# Antibody Fv substitutions against a Rhodobacterales lysozyme inhibitor

The target is a lysozyme inhibitor from Rhodobacterales, possibly one domain of the full protein.

Target sequence: MMRLALIPLLATLPLAAQAEEAAFTCRFTAECYEQEACGESTFTLTADLANERIATEFGDLIVVAVKREPGIKTLFATGEGAEYLMSVTPQGARLSSQLNKGPEVLTYFGACEGAFE

Starting Fv: VH: DVQLQESGPSLVKPSQTLSLTCSVTGDSIKSGAWSWIRKFPGNRLEYMGYVDFKGITAYNPSLKSRISITRDTSKNQYYLDLNSVTTEDTATYYCANGGRAYWGQGTLVTVSA VL: DIVLTQSPATLSVTPGNSVSLSCRASQSVYSFLHWYQQKSHESPRLLIKYADERASGIPSRFRGRGRGTRFRLSINSVETEDFGMYFCQQSSRSPLTFGGGTKLEIK

Co-folded model of the target and the binder:
Amino acid sequence: MMRLALIPLLATLPLAAQAEEAAFTCRFTAECYEQEACGESTFTLTADLANERIATEFGDLIVVAVKREPGIKTLFATGEGAEYLMSVTPQGARLSSQLNKGPEVLTYFGACEGAFE
Amino acid sequence: DVQLQESGPSLVKPSQTLSLTCSVTGDSIKSGAWSWIRKFPGNRLEYMGYVDFKGITAYNPSLKSRISITRDTSKNQYYLDLNSVTTEDTATYYCANGGRAYWGQGTLVTVSA
Amino acid sequence: DIVLTQSPATLSVTPGNSVSLSCRASQSVYSFLHWYQQKSHESPRLLIKYADERASGIPSRFRGRGRGTRFRLSINSVETEDFGMYFCQQSSRSPLTFGGGTKLEIK
Repeated sequence: MMRLALIPLLATLPLAAQAEEAAFTCRFTAECYEQEACGESTFTLTADLANERIATEFGDLIVVAVKREPGIKTLFATGEGAEYLMSVTPQGARLSSQLNKGPEVLTYFGACEGAFE
Repeated sequence: DVQLQESGPSLVKPSQTLSLTCSVTGDSIKSGAWSWIRKFPGNRLEYMGYVDFKGITAYNPSLKSRISITRDTSKNQYYLDLNSVTTEDTATYYCANGGRAYWGQGTLVTVSA
Repeated sequence: DIVLTQSPATLSVTPGNSVSLSCRASQSVYSFLHWYQQKSHESPRLLIKYADERASGIPSRFRGRGRGTRFRLSINSVETEDFGMYFCQQSSRSPLTFGGGTKLEIK
């Protein structure tokens, strides 16, 4: 078994491992504006972390940074007049949208498919 | 520069399928989202739907049973198919990127017997 | 669907004067309201995104404001190239919807 020889190589290939990530899709079912009561949402997005892009119905976002840990990805993206923080786990996702000409925040609650393979 | 251009027939008979092509240059449809919008006589605009780089689509519910948006990334083109058209589908059809900052020139499609 | 109601339907103005166009949403769209210009025989041109952010290349005489359900587009010192149709569009909820438009014409 050559498993011991592979462990050091994986530790030395951070960029290559990131480039292999599959695109994943998120659907949000609730959205909350500031301190107001939350409402239903149909917002969806498709994240392509390998190409540092997120496609949404209202435009593309640029991924600026990703923090990868076992069982959770947290990312920062920008575009379309806002800054975005998203956390994704196998059980759900949270997206915070901070408007550039705020301060105003819109928070989305949902889940993603395909983020952990 | 990103440019979009619609092409297809200008006349379609009722009950047929309206099929249009959007050719994209200056950007790749392997990234982002790509949409179709139409403008009826009388200046009413209707968002029809989009396709994204993974092939995920979302359609206006008013068109869901009749509309299909597909893509061919090797040609950098995406397509609109609208089935079972009637004279009420007569409109100028536009393709646009997801943020709608770039639009094609538009193509008038007339549905007439 | 979110209905956007634009008023007035037609606005006549002498070049050099200033105007203001209204867009009212049937429910809150927060700041997700955009403005387009469409001149005769042209495609729509994005003017303002997210209520008040001018799109690339748009002159500073175009200014947007509003949030929630009430939005306005102002054009200071209207120029002859500004005549045409103006549409608002919301992106807070699917399906995306447009207003019925305001025609800006020479007085």

The site spans strands and loops, mixing acidic residues (Asp48, Glu57, Asp60, Glu80, Glu104) with hydrophobic ones (Tyr33, Phe58, Leu99, Leu106) and Lys101. Numbering is sequential along each chain. Antibody residues are labelled VH or VL; the others belong to the target.

All structures and binding effects here are model predictions, not experimental findings. Each design is compared with the reference, the best design up to that point.

## 1. VH Phe53→Asp + VL Tyr30→Val

When these substitutions enter the starting Fv, predicted binding declines. VH Phe53 in CDR-H2 packs against target Ala23, Thr46, Asp48 and Ala55; aspartate gives this up and sits near Asp48, probably repelling it. VL Val30 in CDR-L1 keeps the Tyr33 contact but exchanges Leu106 for Leu99. Either change could contribute.

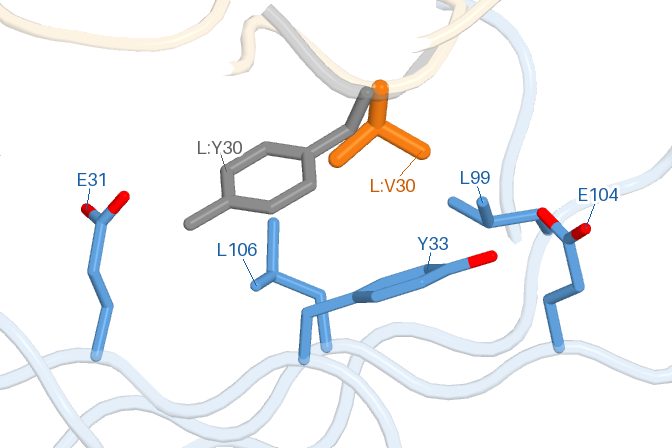
VL Tyr30→Val (old side chain gray, new orange) near target Tyr33, Leu99 and Leu106 (blue). In every panel, a dashed line is a polar contact in that particular model; some don't hold up in repeat predictions, and the text doesn't count them.

## 2. VL Arg93→Phe + VL Leu96→Tyr

This CDR-L3 pair is predicted to be strongly detrimental. In the reference, VL Arg93 grazes target Glu31 and Glu40, and VL Leu96 packs against Glu57. The variant cannot be placed reliably, so its contacts are unknown. Added bulk and lost positive charge are possible causes.

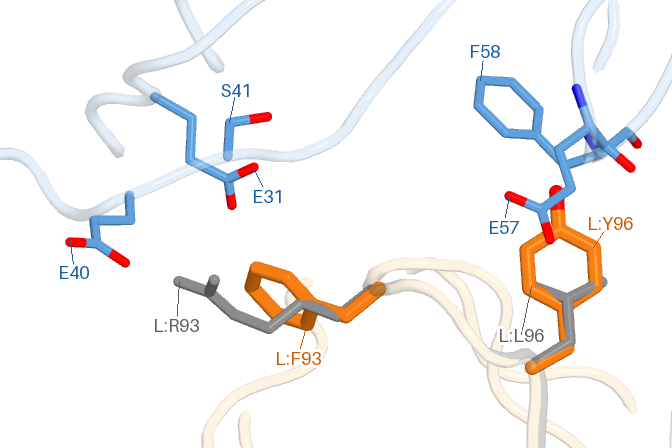
VL Arg93→Phe + Leu96→Tyr, overlaid on the reference pose, with target Glu31, Glu40, Glu57 and Phe58.

## 3. VH Ile56→Val + VL Leu96→Ile

This variant is expected to bind better and becomes the reference. VH Val56 in CDR-H2 packs against target Thr25, which isoleucine only brushed. VL Ile96 keeps the Glu57 packing, adds Phe58 and hydrogen-bonds to Glu57 through its own backbone. VL Arg93 also engages Tyr33. These β-branched residues appear to fit more closely, though their effects cannot be separated.

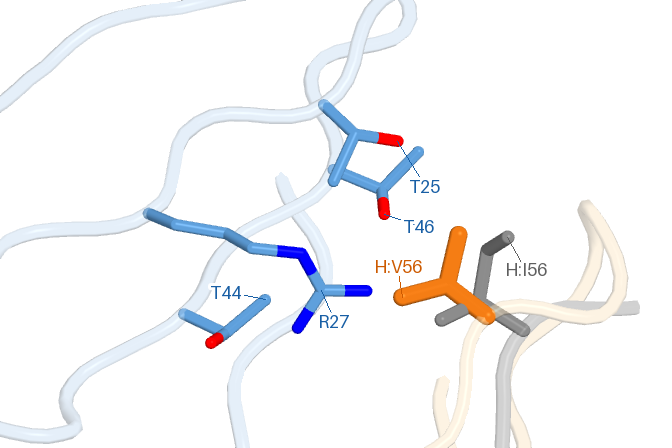
VH Ile56→Val near target Thr25 and Thr46.

## 4. VL Tyr30→Arg + VL Asp52→Tyr

With these substitutions, computed binding weakens. VL Arg30 keeps target Tyr33 but exchanges Leu99 and Glu104 for Leu106. In CDR-L2, VL Tyr52 merely packs against Lys101, where aspartate formed a salt bridge. VL Arg93 also loses Tyr33 and its salt bridge to Glu36, so lost charge pairing is a plausible cause.

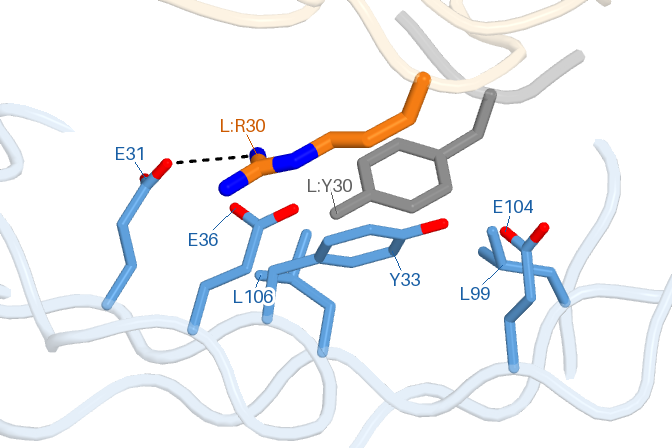
VL Tyr30→Arg near target Tyr33, Leu99, Glu104 and Leu106.

## 5. VL Ser94→Tyr

The model rates this CDR-L3 substitution as detrimental. Serine hydrogen-bonds to target Glu57; tyrosine packs against it instead and makes a backbone hydrogen bond with Thr42. VH contacts with Ala23 and Thr25 disappear. A small polar side chain seems better suited to this carboxylate.

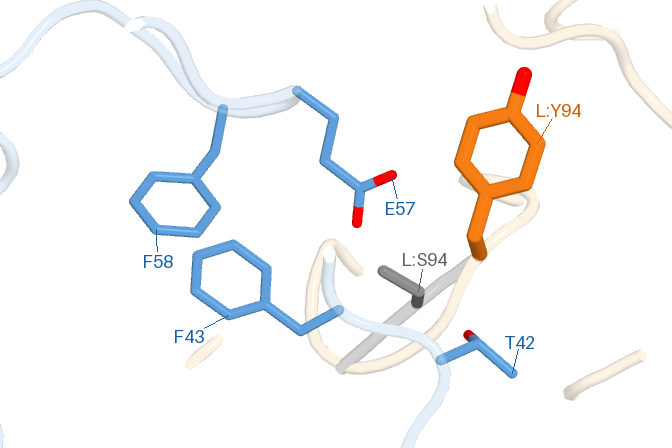
VL Ser94→Tyr near target Thr42 and Glu57.

## 6. VH Gly99→Leu

The leucine variant is predicted to bind less well than the reference. VH Gly99 in CDR-H3 lightly touches target Phe58 and Gly59, whereas leucine finds no stable partner. VH Arg100 loses its hydrogen bond to the Glu57 backbone, suggesting that the added side chain disturbs the loop.

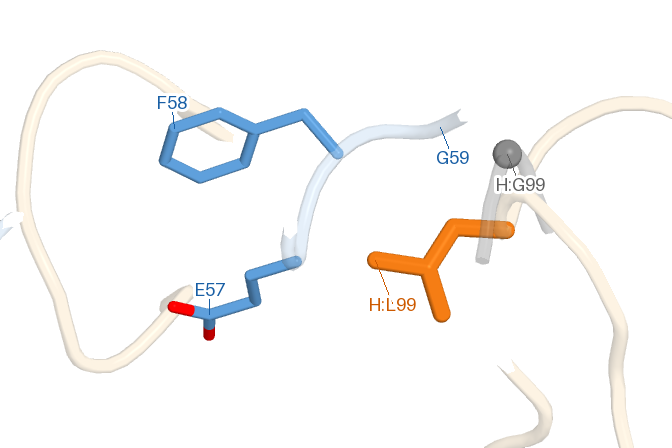
VH Gly99→Leu near target Glu57, Phe58 and Gly59.

## 7. VH Asp52→Glu + VL Ile96→Val

These conservative substitutions lower predicted binding. VH Glu52 in CDR-H2 keeps the hydrogen bond to target Thr46 and adds packing with Thr46 and Ala55. VL Val96 retains isoleucine's contacts. Neither explains the decline directly, although neighbouring VH Phe53 and Val56 lose Ala23 and Thr25, respectively.

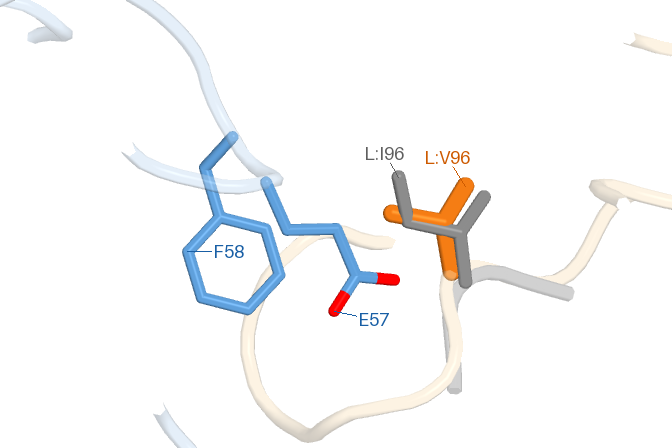
VL Ile96→Val beside target Glu57 and Phe58.

## 8. VH Gly98→Tyr + VL Tyr50→Ser

The computed effect of this pair is unfavorable. VH Tyr98 in CDR-H3 packs against target Gly59 and Asp60, where glycine made only glancing contacts. VL Ser50 in CDR-L2, however, forfeits tyrosine's hydrogen bonds to Glu80 and its packing with Glu80 and Gly81. Serine is probably too short, but either substitution may be costly.

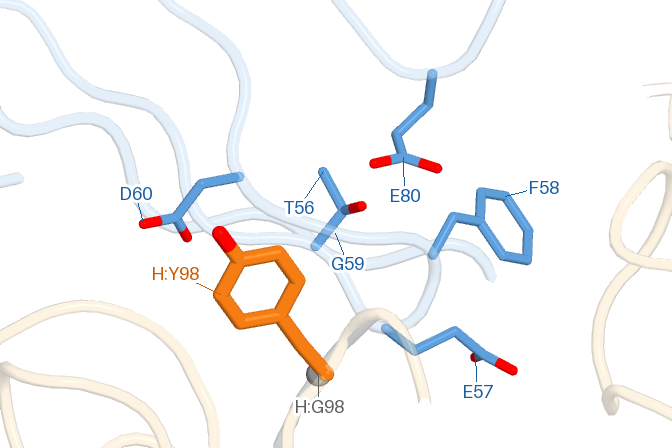
VH Gly98→Tyr near target Gly59 and Asp60.

## 9. VL Ser91→Arg

This variant binds more favorably in the model and becomes the reference. Both residues at this CDR-L3 position pack against target Phe58, while VL Arg93 loses Tyr33, so the contacts do not readily explain the gain. A long, positive side chain may complement nearby Glu80.

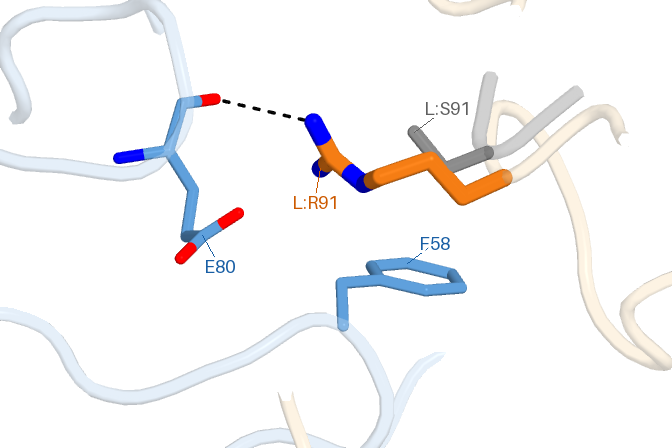
VL Ser91→Arg near target Phe58 and Glu80.

## 10. VL Tyr30→Arg + VL Ser31→Lys

When both enter CDR-L1, predicted binding falls sharply. VL Arg30 keeps target Tyr33 and Leu99 but loses Leu106. VL Lys31, like serine, only skims Lys101. These modest changes do not account for so large a drop, though added positive charge near Lys101 may be unfavorable.

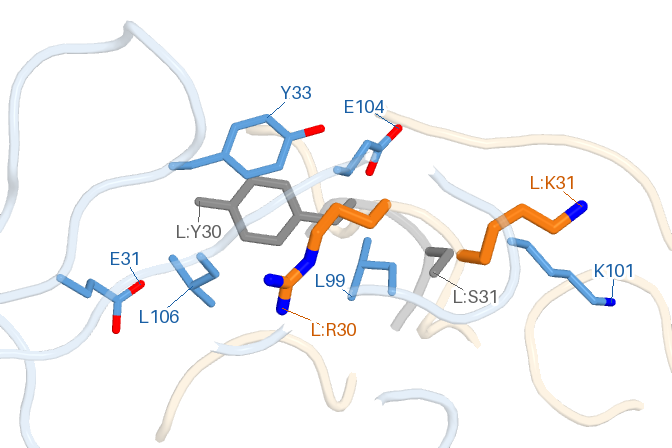
VL Tyr30→Arg + Ser31→Lys near target Tyr33, Leu99, Lys101 and Leu106.

## 11. VH Tyr50→Arg

This CDR-H2 substitution is predicted to be detrimental. Tyrosine packs against target Glu57, whereas arginine hydrogen-bonds to the Thr44 backbone and forms no salt bridge with Glu57. The ring's packing appears more valuable here than an opposite charge.

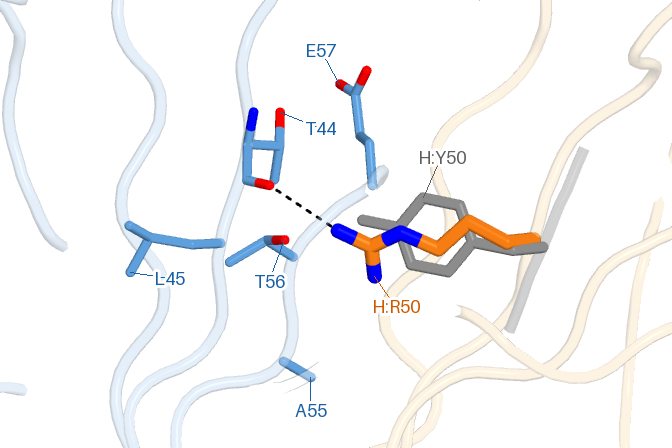
VH Tyr50→Arg near target Thr44 and Glu57.

## 12. VH Asp52→Asn + VH Arg100→Asp

Weaker binding is expected for this variant, which adopts a different pose. VH Asn52 loses aspartate's hydrogen bond to target Thr46 and only grazes Leu106. Neither residue at VH position 100 makes a stable contact. Losing the Thr46 bond or reversing a charge near an acidic surface could each favor the shift.

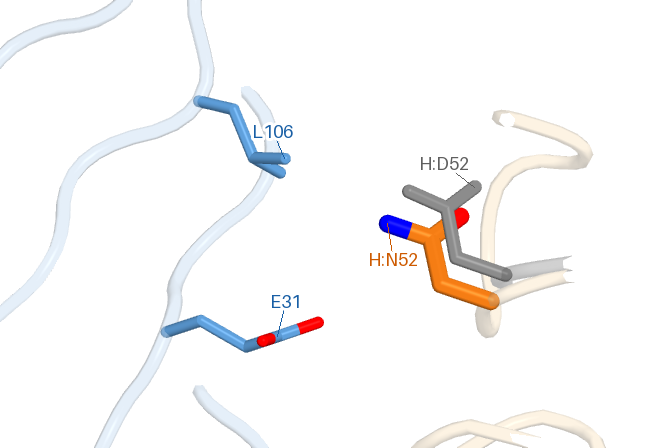
VH Asp52→Asn with target Glu31 and Leu106, the reference Fv overlaid on the new pose.

## 13. VH Gly98→Val + VL Ser31→Ala

With these substitutions, predicted binding improves, and the design becomes the reference. VH Val98 lightly touches target Glu57, where glycine had no stable contact. VL Ala31 packs against Lys101, plausibly along its aliphatic stem. VL Tyr30 regains Glu104 and VL Arg93 regains Tyr33. Neither substitution can be credited alone.

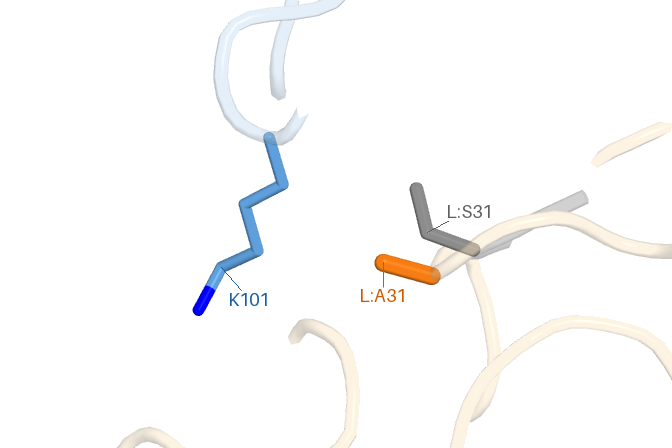
VL Ser31→Ala beside target Lys101.

## 14. VL Glu53→Lys + VL Ile96→Tyr

The model finds this pair strongly detrimental. VL Glu53 in CDR-L2 packs and forms a salt bridge with target Lys101; lysine loses both and may be repelled. VL Tyr96 still contacts Glu57 and Phe58, but the reference's salt bridge between VL Arg91 and Glu80 disappears. Charge reversal and crowding could both contribute.

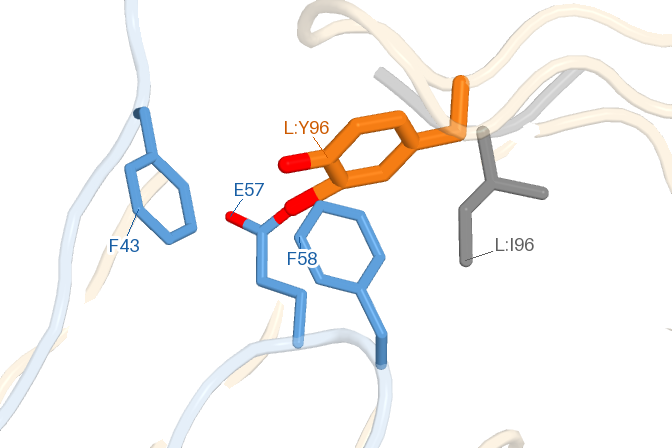
VL Ile96→Tyr beside target Glu57 and Phe58.

## 15. VH Val98→Tyr

This variant is predicted to bind less well. Both residues only brush target Glu57. VH Tyr47 gains a hydrogen bond to Glu57, but VL Tyr30 loses Glu104 and VL Arg93 loses Tyr33. The larger ring may shift the interface without adding packing of its own.

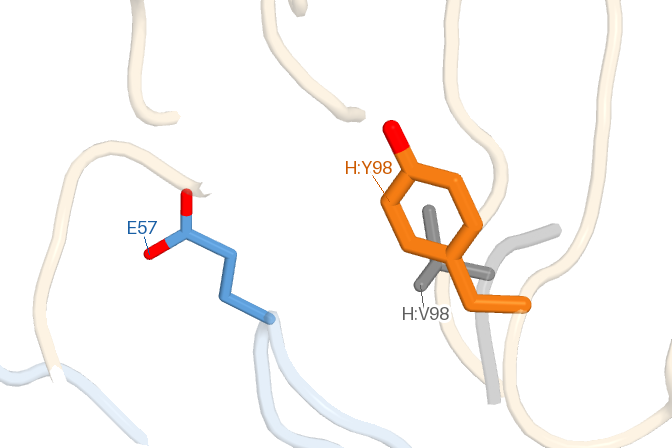
VH Val98→Tyr near target Glu57.

## Best design and target preferences

Design 13 is the best overall, with a confidently modelled interface and far better predicted binding than the starting Fv. It carries VH Ile56→Val + Gly98→Val and VL Ser31→Ala + Ser91→Arg + Leu96→Ile.

Final Fv: VH: DVQLQESGPSLVKPSQTLSLTCSVTGDSIKSGAWSWIRKFPGNRLEYMGYVDFKGVTAYNPSLKSRISITRDTSKNQYYLDLNSVTTEDTATYYCANVGRAYWGQGTLVTVSA VL: DIVLTQSPATLSVTPGNSVSLSCRASQSVYAFLHWYQQKSHESPRLLIKYADERASGIPSRFRGRGRGTRFRLSINSVETEDFGMYFCQQRSRSPITFGGGTKLEIK

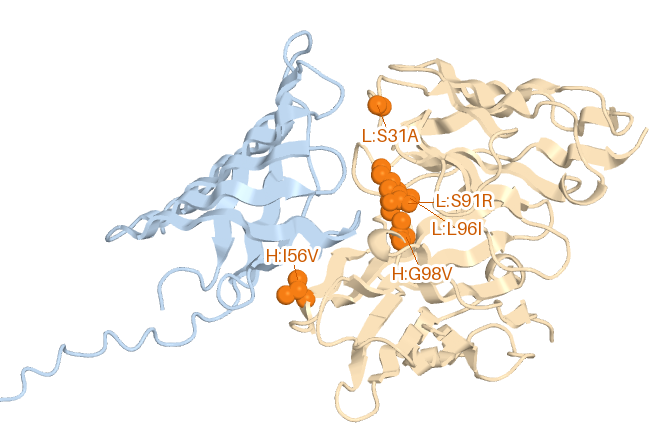
The final complex, with the target pale blue, the Fv pale orange and substituted side chains as orange spheres.

The predictions favor close packing around target Glu57 and Phe58, supplied by aromatic VH Tyr47 and Tyr50 and aliphatic VL Ile96, with small VL Ser94 hydrogen-bonding to Glu57. They also favor keeping VH Asp52 at Thr46 and aromatic side chains at VH Phe53, VL Tyr30 and VL Tyr50. Compact residues appear to suit VH Val56, VH Val98 and VL Ala31.

Favored charges are local: VL Asp52 and Glu53 pair with target Lys101, while VL Arg67, Arg91 and Arg93 pair with Glu104, Glu80 and Glu36, respectively, and VH Arg100 with Asp60.

The predictions disfavor arginine at VH 50 and bulky residues at VH 98, VH 99 and VL 94. Paired substitutions also suggest, less certainly, avoiding tyrosine at VL 96, negative charge beside target Asp48 and added positive charge beside Lys101.